Designing a minibinder for a bacterial TUDOR domain

How does a helical binder grip a surface where greasy side chains sit among long, flexible charged ones? The target is a bacterial hypervirulence associated protein TUDOR domain-containing protein. Its site mixes leucine and isoleucine on strands with lysine, arginine, glutamate and loop threonines, so a binder must cover carbon without stranding polar groups. All structures and binding outcomes here are computed rather than measured.

Target: MGWSGLMKSPKRGDTVQWDTSQGTTTGKVERKLTTPAKIKGHAVAASKDNPEYLVLSDKTGAHAAHKAEALTKTRGK

Starting binder, 88 residues: MRRLARRALRALKRLQNGDDSAAREVRRLIRKSRALRRAALRAAREKAPKVDAEDVDYFLDDLRSVVRNGRISQVWVDIHISFLELVL

Predicted structure:
């Protein structure tokens, strides 16, 4: 993993990992969210200055929204 | 002006509530995308100044993710409702 990859914005199609209560999972970034949203009753406080990223878990097929610092890009970039 | 954007919001709320017949209205509104774009941009300048033309273009481009392969994505319905409620 390149350190600069954690400081750059994730982009659509990136493979990323993040932590859940069930352990680390892997998935793909589907979209950068830059405006506030309420998704299935949960508030996502996204803005241009503090974006969130819609990700789709390879393990469960479920969507989640996370900030860039919660995502780790796949090593080898 | 804002009539198209409010129509889109109402149709999306119908989808959120399980009224799948609203999918045709959403698709029809997508075909009026230039008017919808202008309405959303004007509303954003007044009520949501951090929303720019790029955000509006993503909103319009992603509307087809709401209904794919005859199926309705509630995640994408929620995202689009949130956007429209922000600018309206």
């Amino acid at each position: 993993m390149g350190w600069s990859g954690l400081m750059k914005s994730p982009k659509r199609g990136d493979t990323v990992q993040w932590d859940t209560s069930q352990g680390t999972t892997t998935g793909k970034v589907e979209r950068k969210l830059t405006t506030p949203a309420k998704i299935k009753g949960h508030a996502v406080a996204a803005s241009k200055d503090n974006p969130e990223y819609l990700v789709l878990s390879d393990k469960t097929g479920a969507h989640a929204a996370h900030k860039a610092e919660a995502l780790t890009k796949t090593r080898g970039k | 002006m804002r009539r198209l954007a409010r129509r889109a919001l109402r149709a999306l709320k119908r989808l959120q509530n399980g009224d799948d017949s609203a999918a045709r209205e959403v698709r029809r509104l997508i075909r009026k995308s230039r008017a919808l774009r202008r309405a959303a941009l004007r509303a954003a300048r007044e009520k949501a100044p951090k929303v720019d033309a790029e955000d509006v273009d993503y909103f319009l481009d992603d509307l087809r993710s709401v209904v794919r392969n005859g199926r309705i994505s509630q995640v994408w319905v929620d995202i689009h409702i949130s956007f429209l409620e922000l600018v309206l």

The binder meets the site with helix 3, the loop before it, and helix 4. Every replacement is in the binder, and each trial is compared with the parent, the best design so far.

1. Arg27→Lys + Trp76→Tyr is predicted to spare affinity for the target. On helix 4, Trp76 lies against the target's Arg31 and Leu54. Tyrosine keeps Leu54 and gives up Arg31, while hydrogen bonding to the target's Glu30, plausibly an even trade. Position 27, on helix 2, has no lasting target contact. The parent stays.

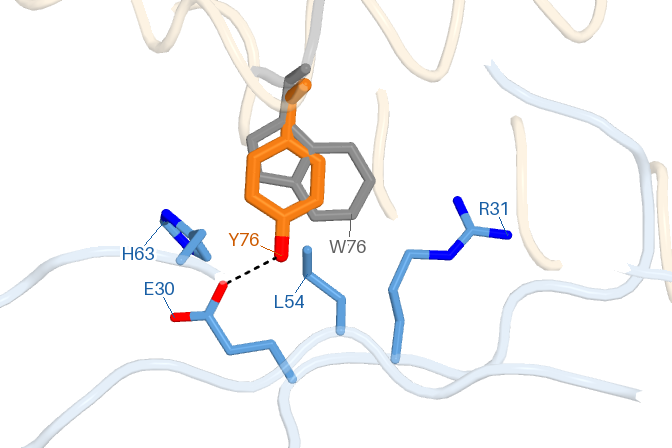
Trp76→Tyr near the target's Glu30, Arg31, Leu54 and His63, with the old side chain gray, the new one orange and target residues blue. Each close-up shows one of several predicted models, with close polar atoms joined by dashes; the discussion ignores those that don't recur across predictions.

2. Gln74→Leu + Asp78→Tyr versus the parent: the predicted binding advantage goes to the parent. On helix 4, Asp78 rests on the target's Ile39 and hydrogen bonds to its Lys40 backbone. Tyrosine touches both residues but loses that bond, a possible cause. Binder Val75 also leaves Ile39, and binder Arg68 approaches the like-charged target Arg12. Position 74 makes no steady contact.

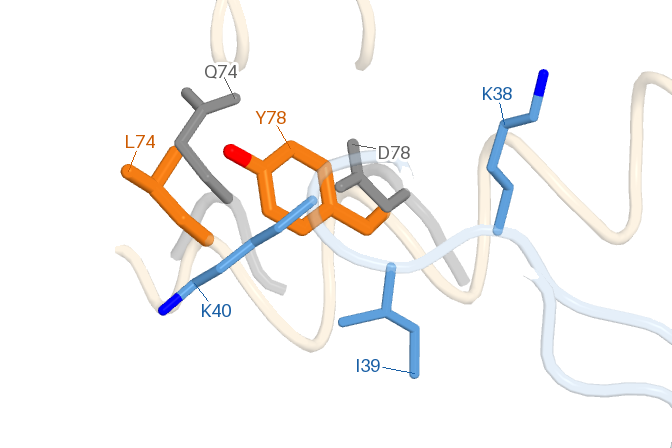
Asp78→Tyr and Gln74→Leu, with the target's Lys38, Ile39 and Lys40.

3. The Ile30→Arg + Arg45→Gln + Val75→Thr variant is modelled to bind about as tightly as the parent, which stays. Val75, on helix 4, touches the target's Ile39, Lys40 and His63. Threonine, similar in shape but carrying a hydroxyl, sits against the target's Leu54 and His63 and hydrogen bonds to the latter. Both helix 2 positions stay off the interface.

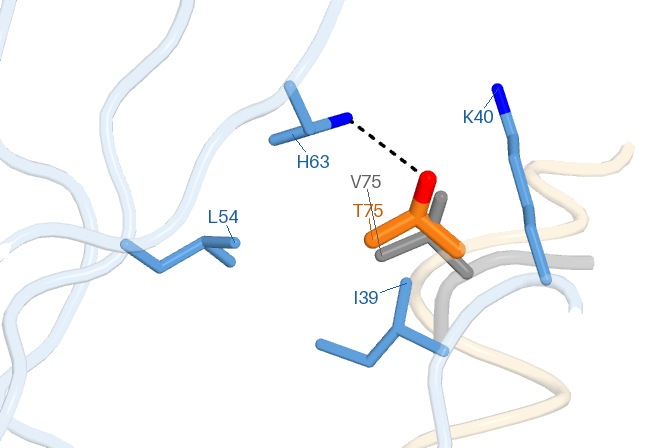
Val75→Thr among the target's Ile39, Lys40, Leu54 and His63.

4. Given Lys50→Gly + Val75→Thr + Trp76→Tyr, the binder is expected to bind no differently. Thr75 and Tyr76 again hydrogen bond to the target's His63 and Glu30, while loop position 50 only grazes its Lys48, before and after. New hydrogen bonds need not pay, since polar groups must shed water to form them. Nothing is carried forward.

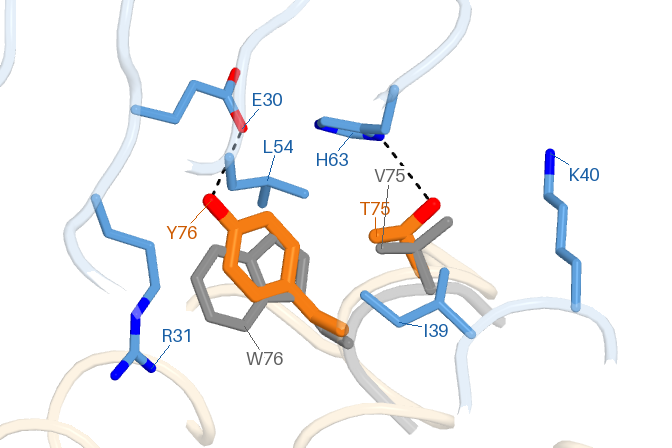
Val75→Thr and Trp76→Tyr, with the target's Glu30, Arg31, Ile39, Lys40, Leu54 and His63.

5. Asp52→Thr + Asp78→Glu + Phe83→Ile severely compromises predicted affinity. The variant cannot be placed reliably, so only the old contacts offer clues. Threonine cannot make the salt bridge from loop residue Asp52 to the target's Lys48, and glutamate lengthens the side chain that bonds to its Lys40 backbone. Phe83 only brushes the target's Thr35. The blame cannot be divided.

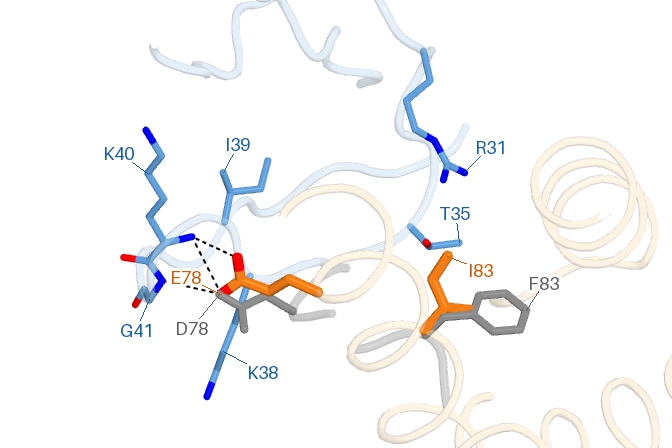
Asp78→Glu and Phe83→Ile, with the target's Arg31, Thr35 and Lys38 through Gly41.

6. Phe59→Tyr + Asp78→Glu + Phe83→Leu versus the parent: the parent has the advantage in computed binding. Again the binding geometry is uncertain. Phe59 on helix 3 and Phe83 on helix 4 hardly reach the target's Arg31 and Thr35, respectively, though they may support the binder's fold. Glu78 recurs from trial 5, making it a suspect without isolating it.

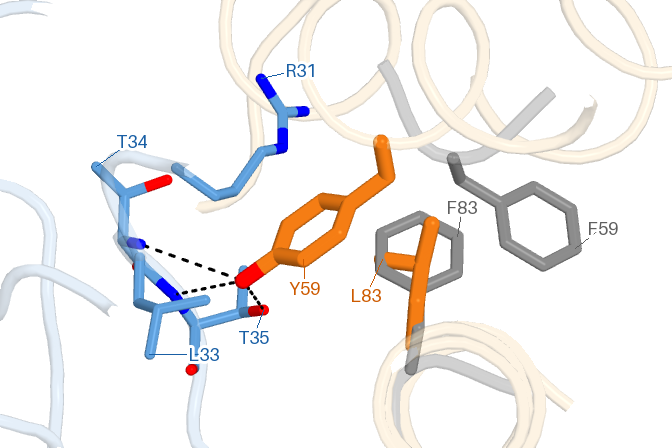
Phe59→Tyr and Phe83→Leu, with the target's Arg31, Leu33, Thr34 and Thr35.

7. The Asp62→Tyr + Ser82→Met variant is predicted to bind far less tightly than the parent. No dependable complex emerges. In the parent, Asp62 on helix 3 pairs with the target's Arg12 and Arg31, and Ser82 on helix 4 nestles against its Ala37 while bonding to the Lys38 backbone. Losing the charge or swapping the small hydroxyl for bulk could each hurt.

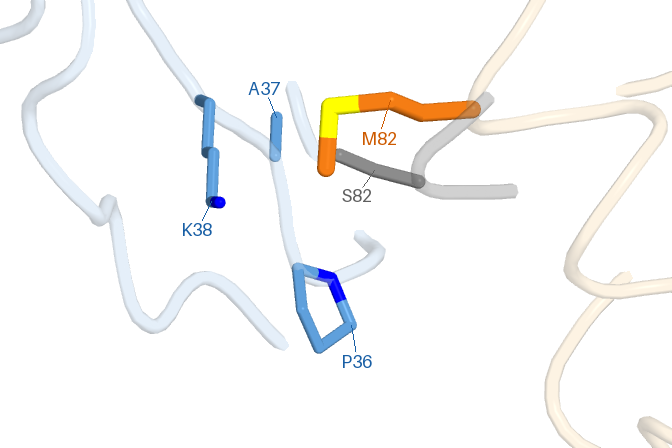
Ser82→Met beside the target's Pro36, Ala37 and Lys38.

8. With Asp52→Gln + Leu86→Asp, the binder will likely bind much worse, by prediction. Its position on the target is unresolved. Neutral glutamine cannot keep the salt bridge to the target's Lys48. Near the end of helix 4, aspartate puts a charge where leucine covers the target's Thr35, which could be costly to bury.

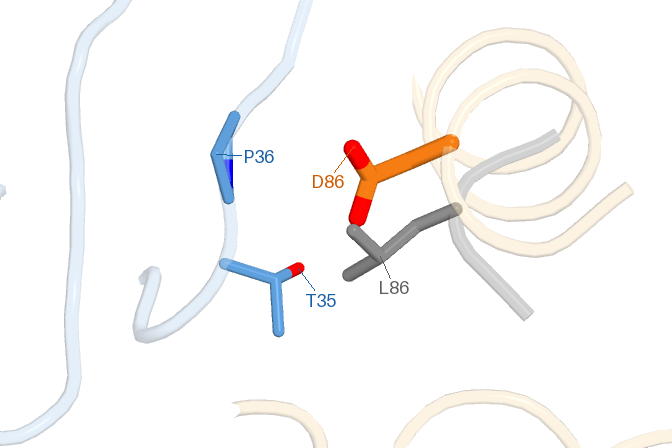
Leu86→Asp next to the target's Thr35 and Pro36.

9. Lys50→Gly + His80→Ala greatly boosts predicted affinity, and the variant becomes the parent. The contacts do not explain this: position 50 still skims the target's Lys48, position 80 has no stable target contact, and binder Asp62 even loses its bridge to target Arg12. Gly50 was part of a tie in trial 4, so perhaps alanine, a good helix former, steadies helix 4. Neither replacement is tested alone.

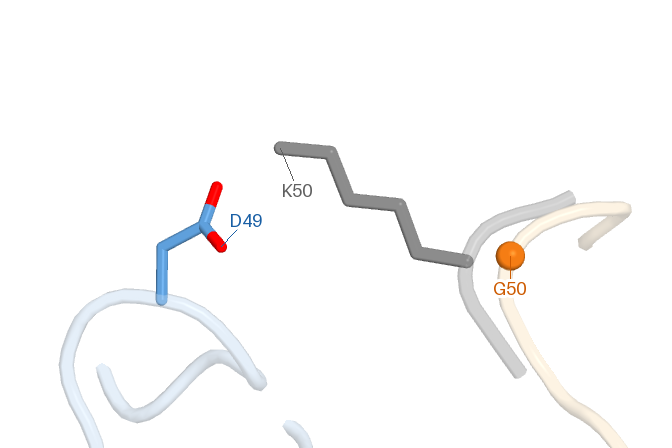
Lys50→Gly near the target's Asp49.

10. Arg45→Gln + Val75→Thr + Trp76→Tyr versus the parent: the predicted advantage goes to the variant, which is the new parent. Thr75 gives up the target's Ile39, keeps Leu54 and His63, and hydrogen bonds to His63. Tyr76 trades target Arg31 for a bond to Glu30 while staying on Leu54. Gln45 is off the interface. All three appeared in earlier ties, so the gain may depend on their combination or on the Ala80 background.

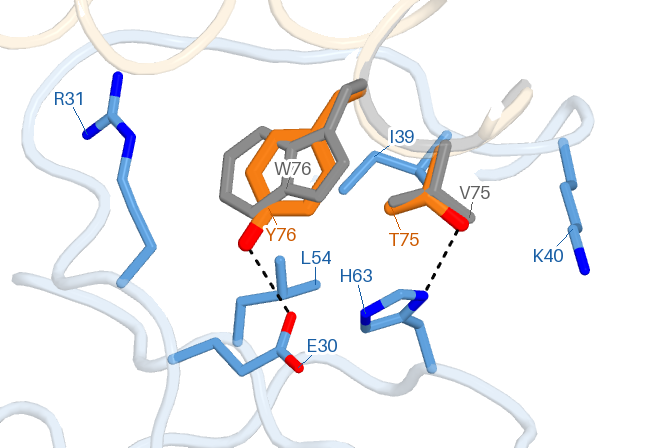
Val75→Thr and Trp76→Tyr, shown with the target's Glu30, Arg31, Ile39, Lys40, Leu54 and His63.

11. The Asp52→Pro + Asp55→Glu + Asp78→Ser variant binds far less tightly than the parent in the prediction. Both Asp52 and, on helix 3, Asp55 form salt bridges to the target's Lys48, and neither successor does. Glu55 still bonds to target Thr34 and adds contact with Thr35. Ser78 leaves the target's Ile39 and Lys40 for the Lys38 backbone. Abandoning Lys48 is a plausible part of the loss.

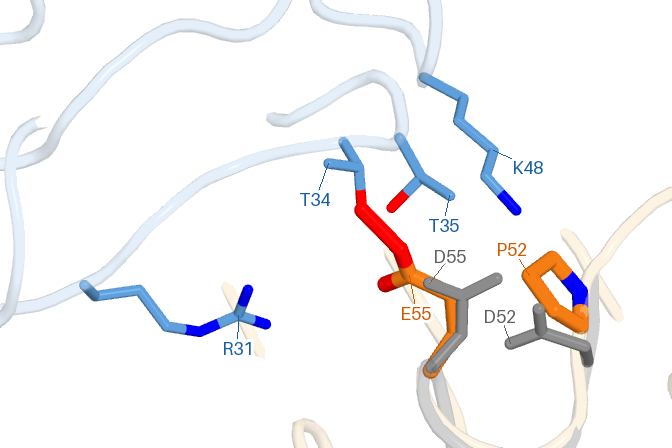
Asp55→Glu and Asp52→Pro, with the target's Arg31, Thr34, Thr35 and Lys48.

12. If the binder is given Arg27→Lys + Ile30→Arg, it is expected to bind much as before. Both positions lie on helix 2 and have no sustained contact with the target in either form, so even the added positive charge seems to matter little. The parent is kept.

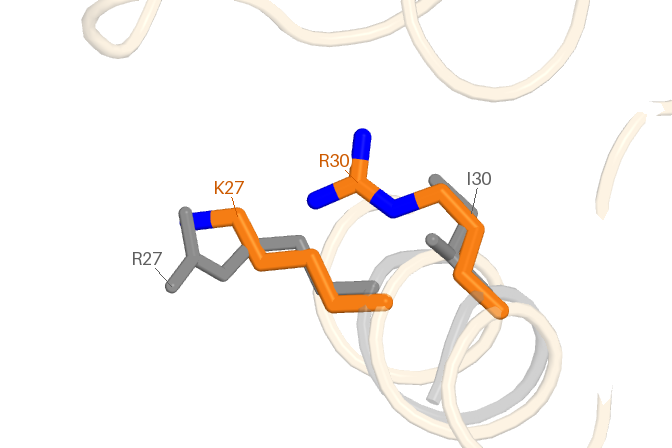
Arg27→Lys and Ile30→Arg, with no target residue close enough to draw.

13. Gly50→Glu + Asp78→Glu + Ile79→Val compromises predicted affinity. Ile79, on helix 4, spans the target's Leu33, Ile39 and Leu54, whereas valine, a carbon smaller, reaches only Ile39. Glu78 keeps the bond to the target's Lys40 backbone but slips off Ile39, and Glu50 finds no steady partner. Thinner coverage of the hydrophobic patch is a reasonable explanation.

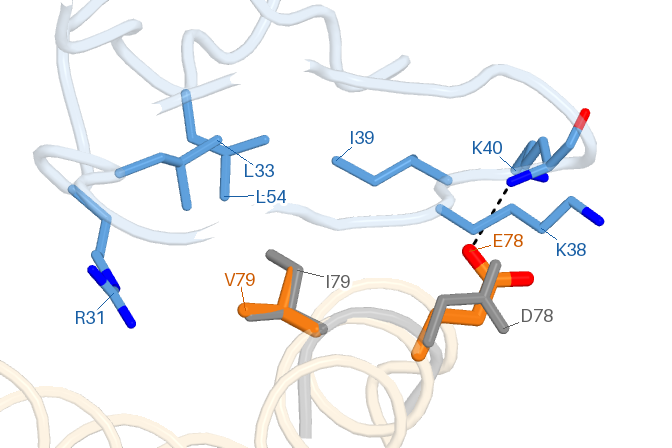
Ile79→Val and Asp78→Glu, with the target's Arg31, Leu33, Lys38, Ile39, Lys40 and Leu54.

14. Asp52→Ser + Asp62→Glu versus the parent: modelled binding favors the parent. Ser52 reduces the salt bridge with the target's Lys48 to a hydrogen bond. Glu62 keeps its charge but merely leans on target Arg31 instead of pairing with it. Binder Tyr58 also loses Arg31, while Tyr76 picks it up. Acid placement may matter as much as charge.

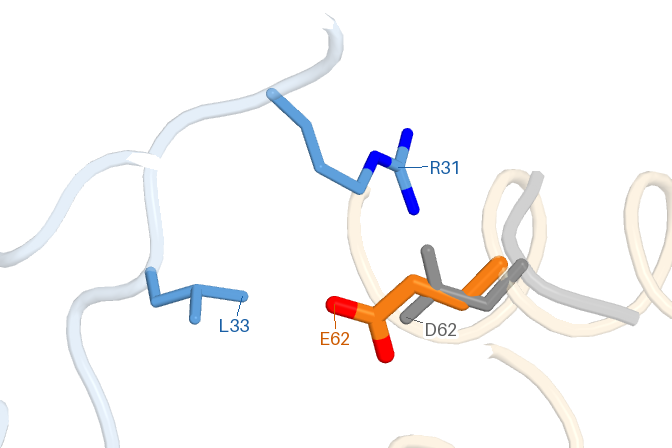
Asp62→Glu beside the target's Arg31 and Leu33.

15. The Tyr76→Leu + Asp78→Glu + Ser82→Phe variant is computed to bind much less tightly than the parent. Leu76 loses the bond to the target's Glu30 and scarcely reaches Leu54. Glu78 and Phe82 spread along the target's Pro36 to Gly41 stretch, but the Lys38 backbone bond disappears. The binder shifts, with Ile79 leaving target Leu33 and Leu86 leaving target Thr35. The added bulk may be levering helix 4 out of place.

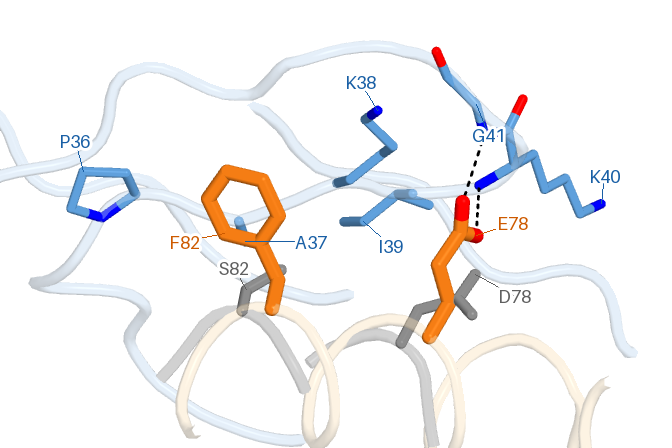
Asp78→Glu and Ser82→Phe along the target's Pro36 through Gly41.

16. Given Tyr76→Phe + Ser82→Gly + Leu86→Lys, the binder is predicted to bind far worse. Phe76 stays on the target's Leu54 but has no hydroxyl for Glu30. Gly82 loses target Ala37 and the Lys38 backbone bond, and may loosen the helix. Lys86 still covers target Thr35, while binder Asp78 comes off Ile39. With trials 7 and 15, this suggests that position 82 wants a serine-sized hydroxyl.

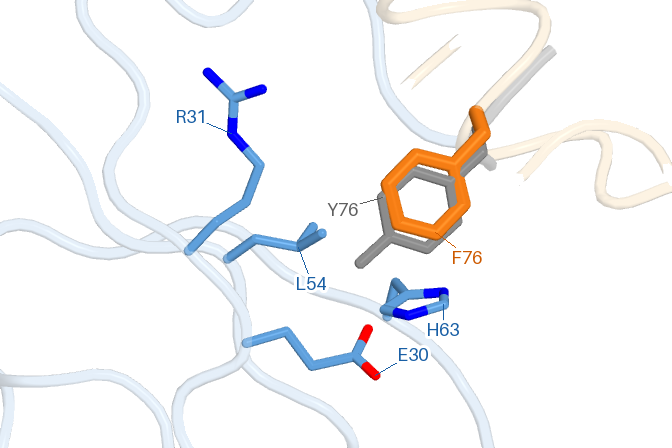
Tyr76→Phe among the target's Glu30, Arg31, Leu54 and His63.

17. Ala5→Met + Arg27→Lys + Glu46→Arg leaves predicted affinity essentially intact. These positions on helices 1 and 2 do not engage the target. Binder Glu54 gains a salt bridge to target Lys48 and binder Asp55 settles against target Thr35, with no evident benefit. The parent stays.

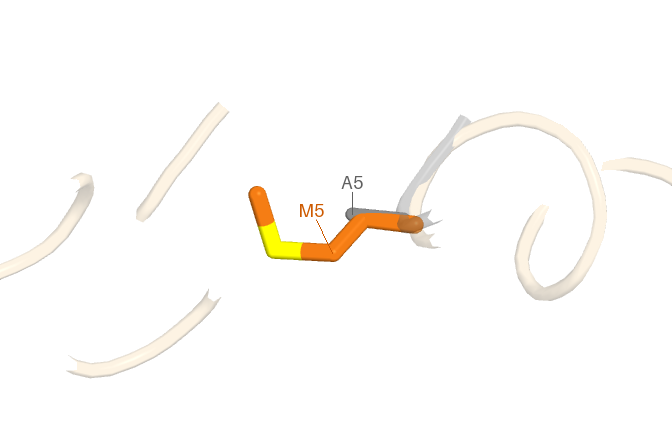
Ala5→Met, with no target residue near enough to show.

18. Val51→Glu + Asp55→Met + Asp78→Val versus the parent: the parent has a large predicted advantage. The variant has no trustworthy placement. Methionine cannot reproduce Asp55's bridge to the target's Lys48 and is a poor partner for the Thr34 hydroxyl. Valine has no side-chain acceptor for the target's Lys40 backbone, and Glu51 adds charge to a loop position just brushing target Thr35. Any of these may contribute.

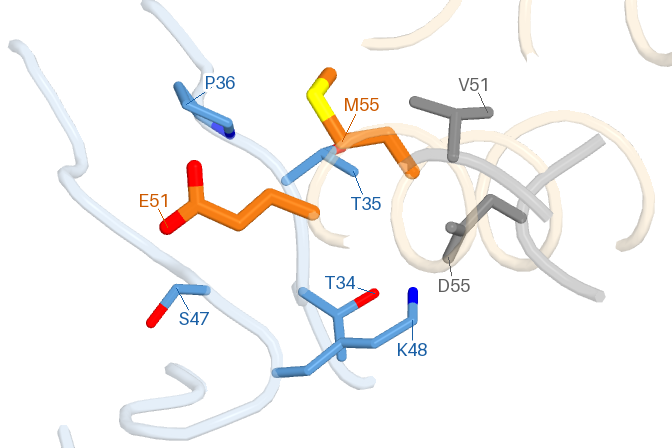
Asp55→Met and Val51→Glu, laid onto the earlier design's pose, with the target's Thr34, Thr35, Pro36, Ser47 and Lys48.

The best design comes from trial 10 and carries Arg45→Gln + Lys50→Gly + Val75→Thr + Trp76→Tyr + His80→Ala. It is predicted to bind far better than the start, with a confidently modelled interface.

Final binder: MRRLARRALRALKRLQNGDDSAAREVRRLIRKSRALRRAALRAAQEKAPGVDAEDVDYFLDDLRSVVRNGRISQTYVDIAISFLELVL

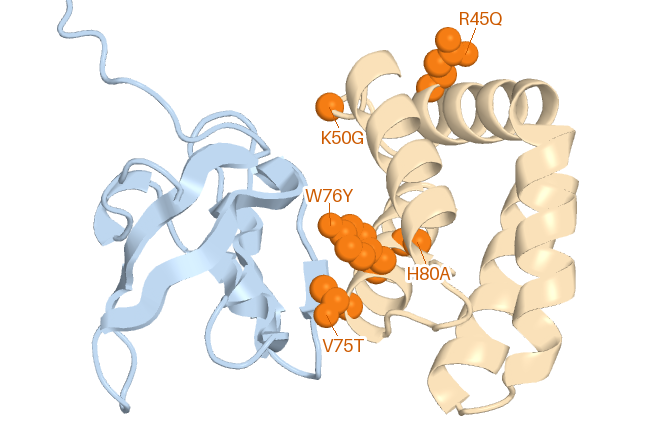
The final complex, with the target pale blue, the binder pale orange and side chains that differ from the start as orange spheres.

So what does this target want? The predictions favor a hydrophobic center bordered by short, well-placed polar side chains. On binder helix 4, Ile79 covers the target's Leu33, Ile39 and Leu54, and Leu86 covers its Thr35. Asp78 and Ser82 bond to the target's Lys40 and Lys38 backbone. Thr75 and Tyr76 combine contact with target Leu54 and hydrogen bonds to its His63 and Glu30, though they bring a gain only in the design with Gly50 and Ala80, the pair behind the largest step.

For the target's basic residues, the predictions favor aspartates: binder Asp52 and Asp55 at Lys48, with Asp55 also bonding to Thr34, and Asp62 at Arg31, which binder Tyr58 lies against. They disfavor neutralizing or lengthening these acids or Asp78, resizing Ser82, shrinking Ile79, charging position 86, and putting leucine or phenylalanine at 76. Each warning rests on replacements made in combination, so it is an inference. The positions tried on helices 1 and 2 appear tolerant.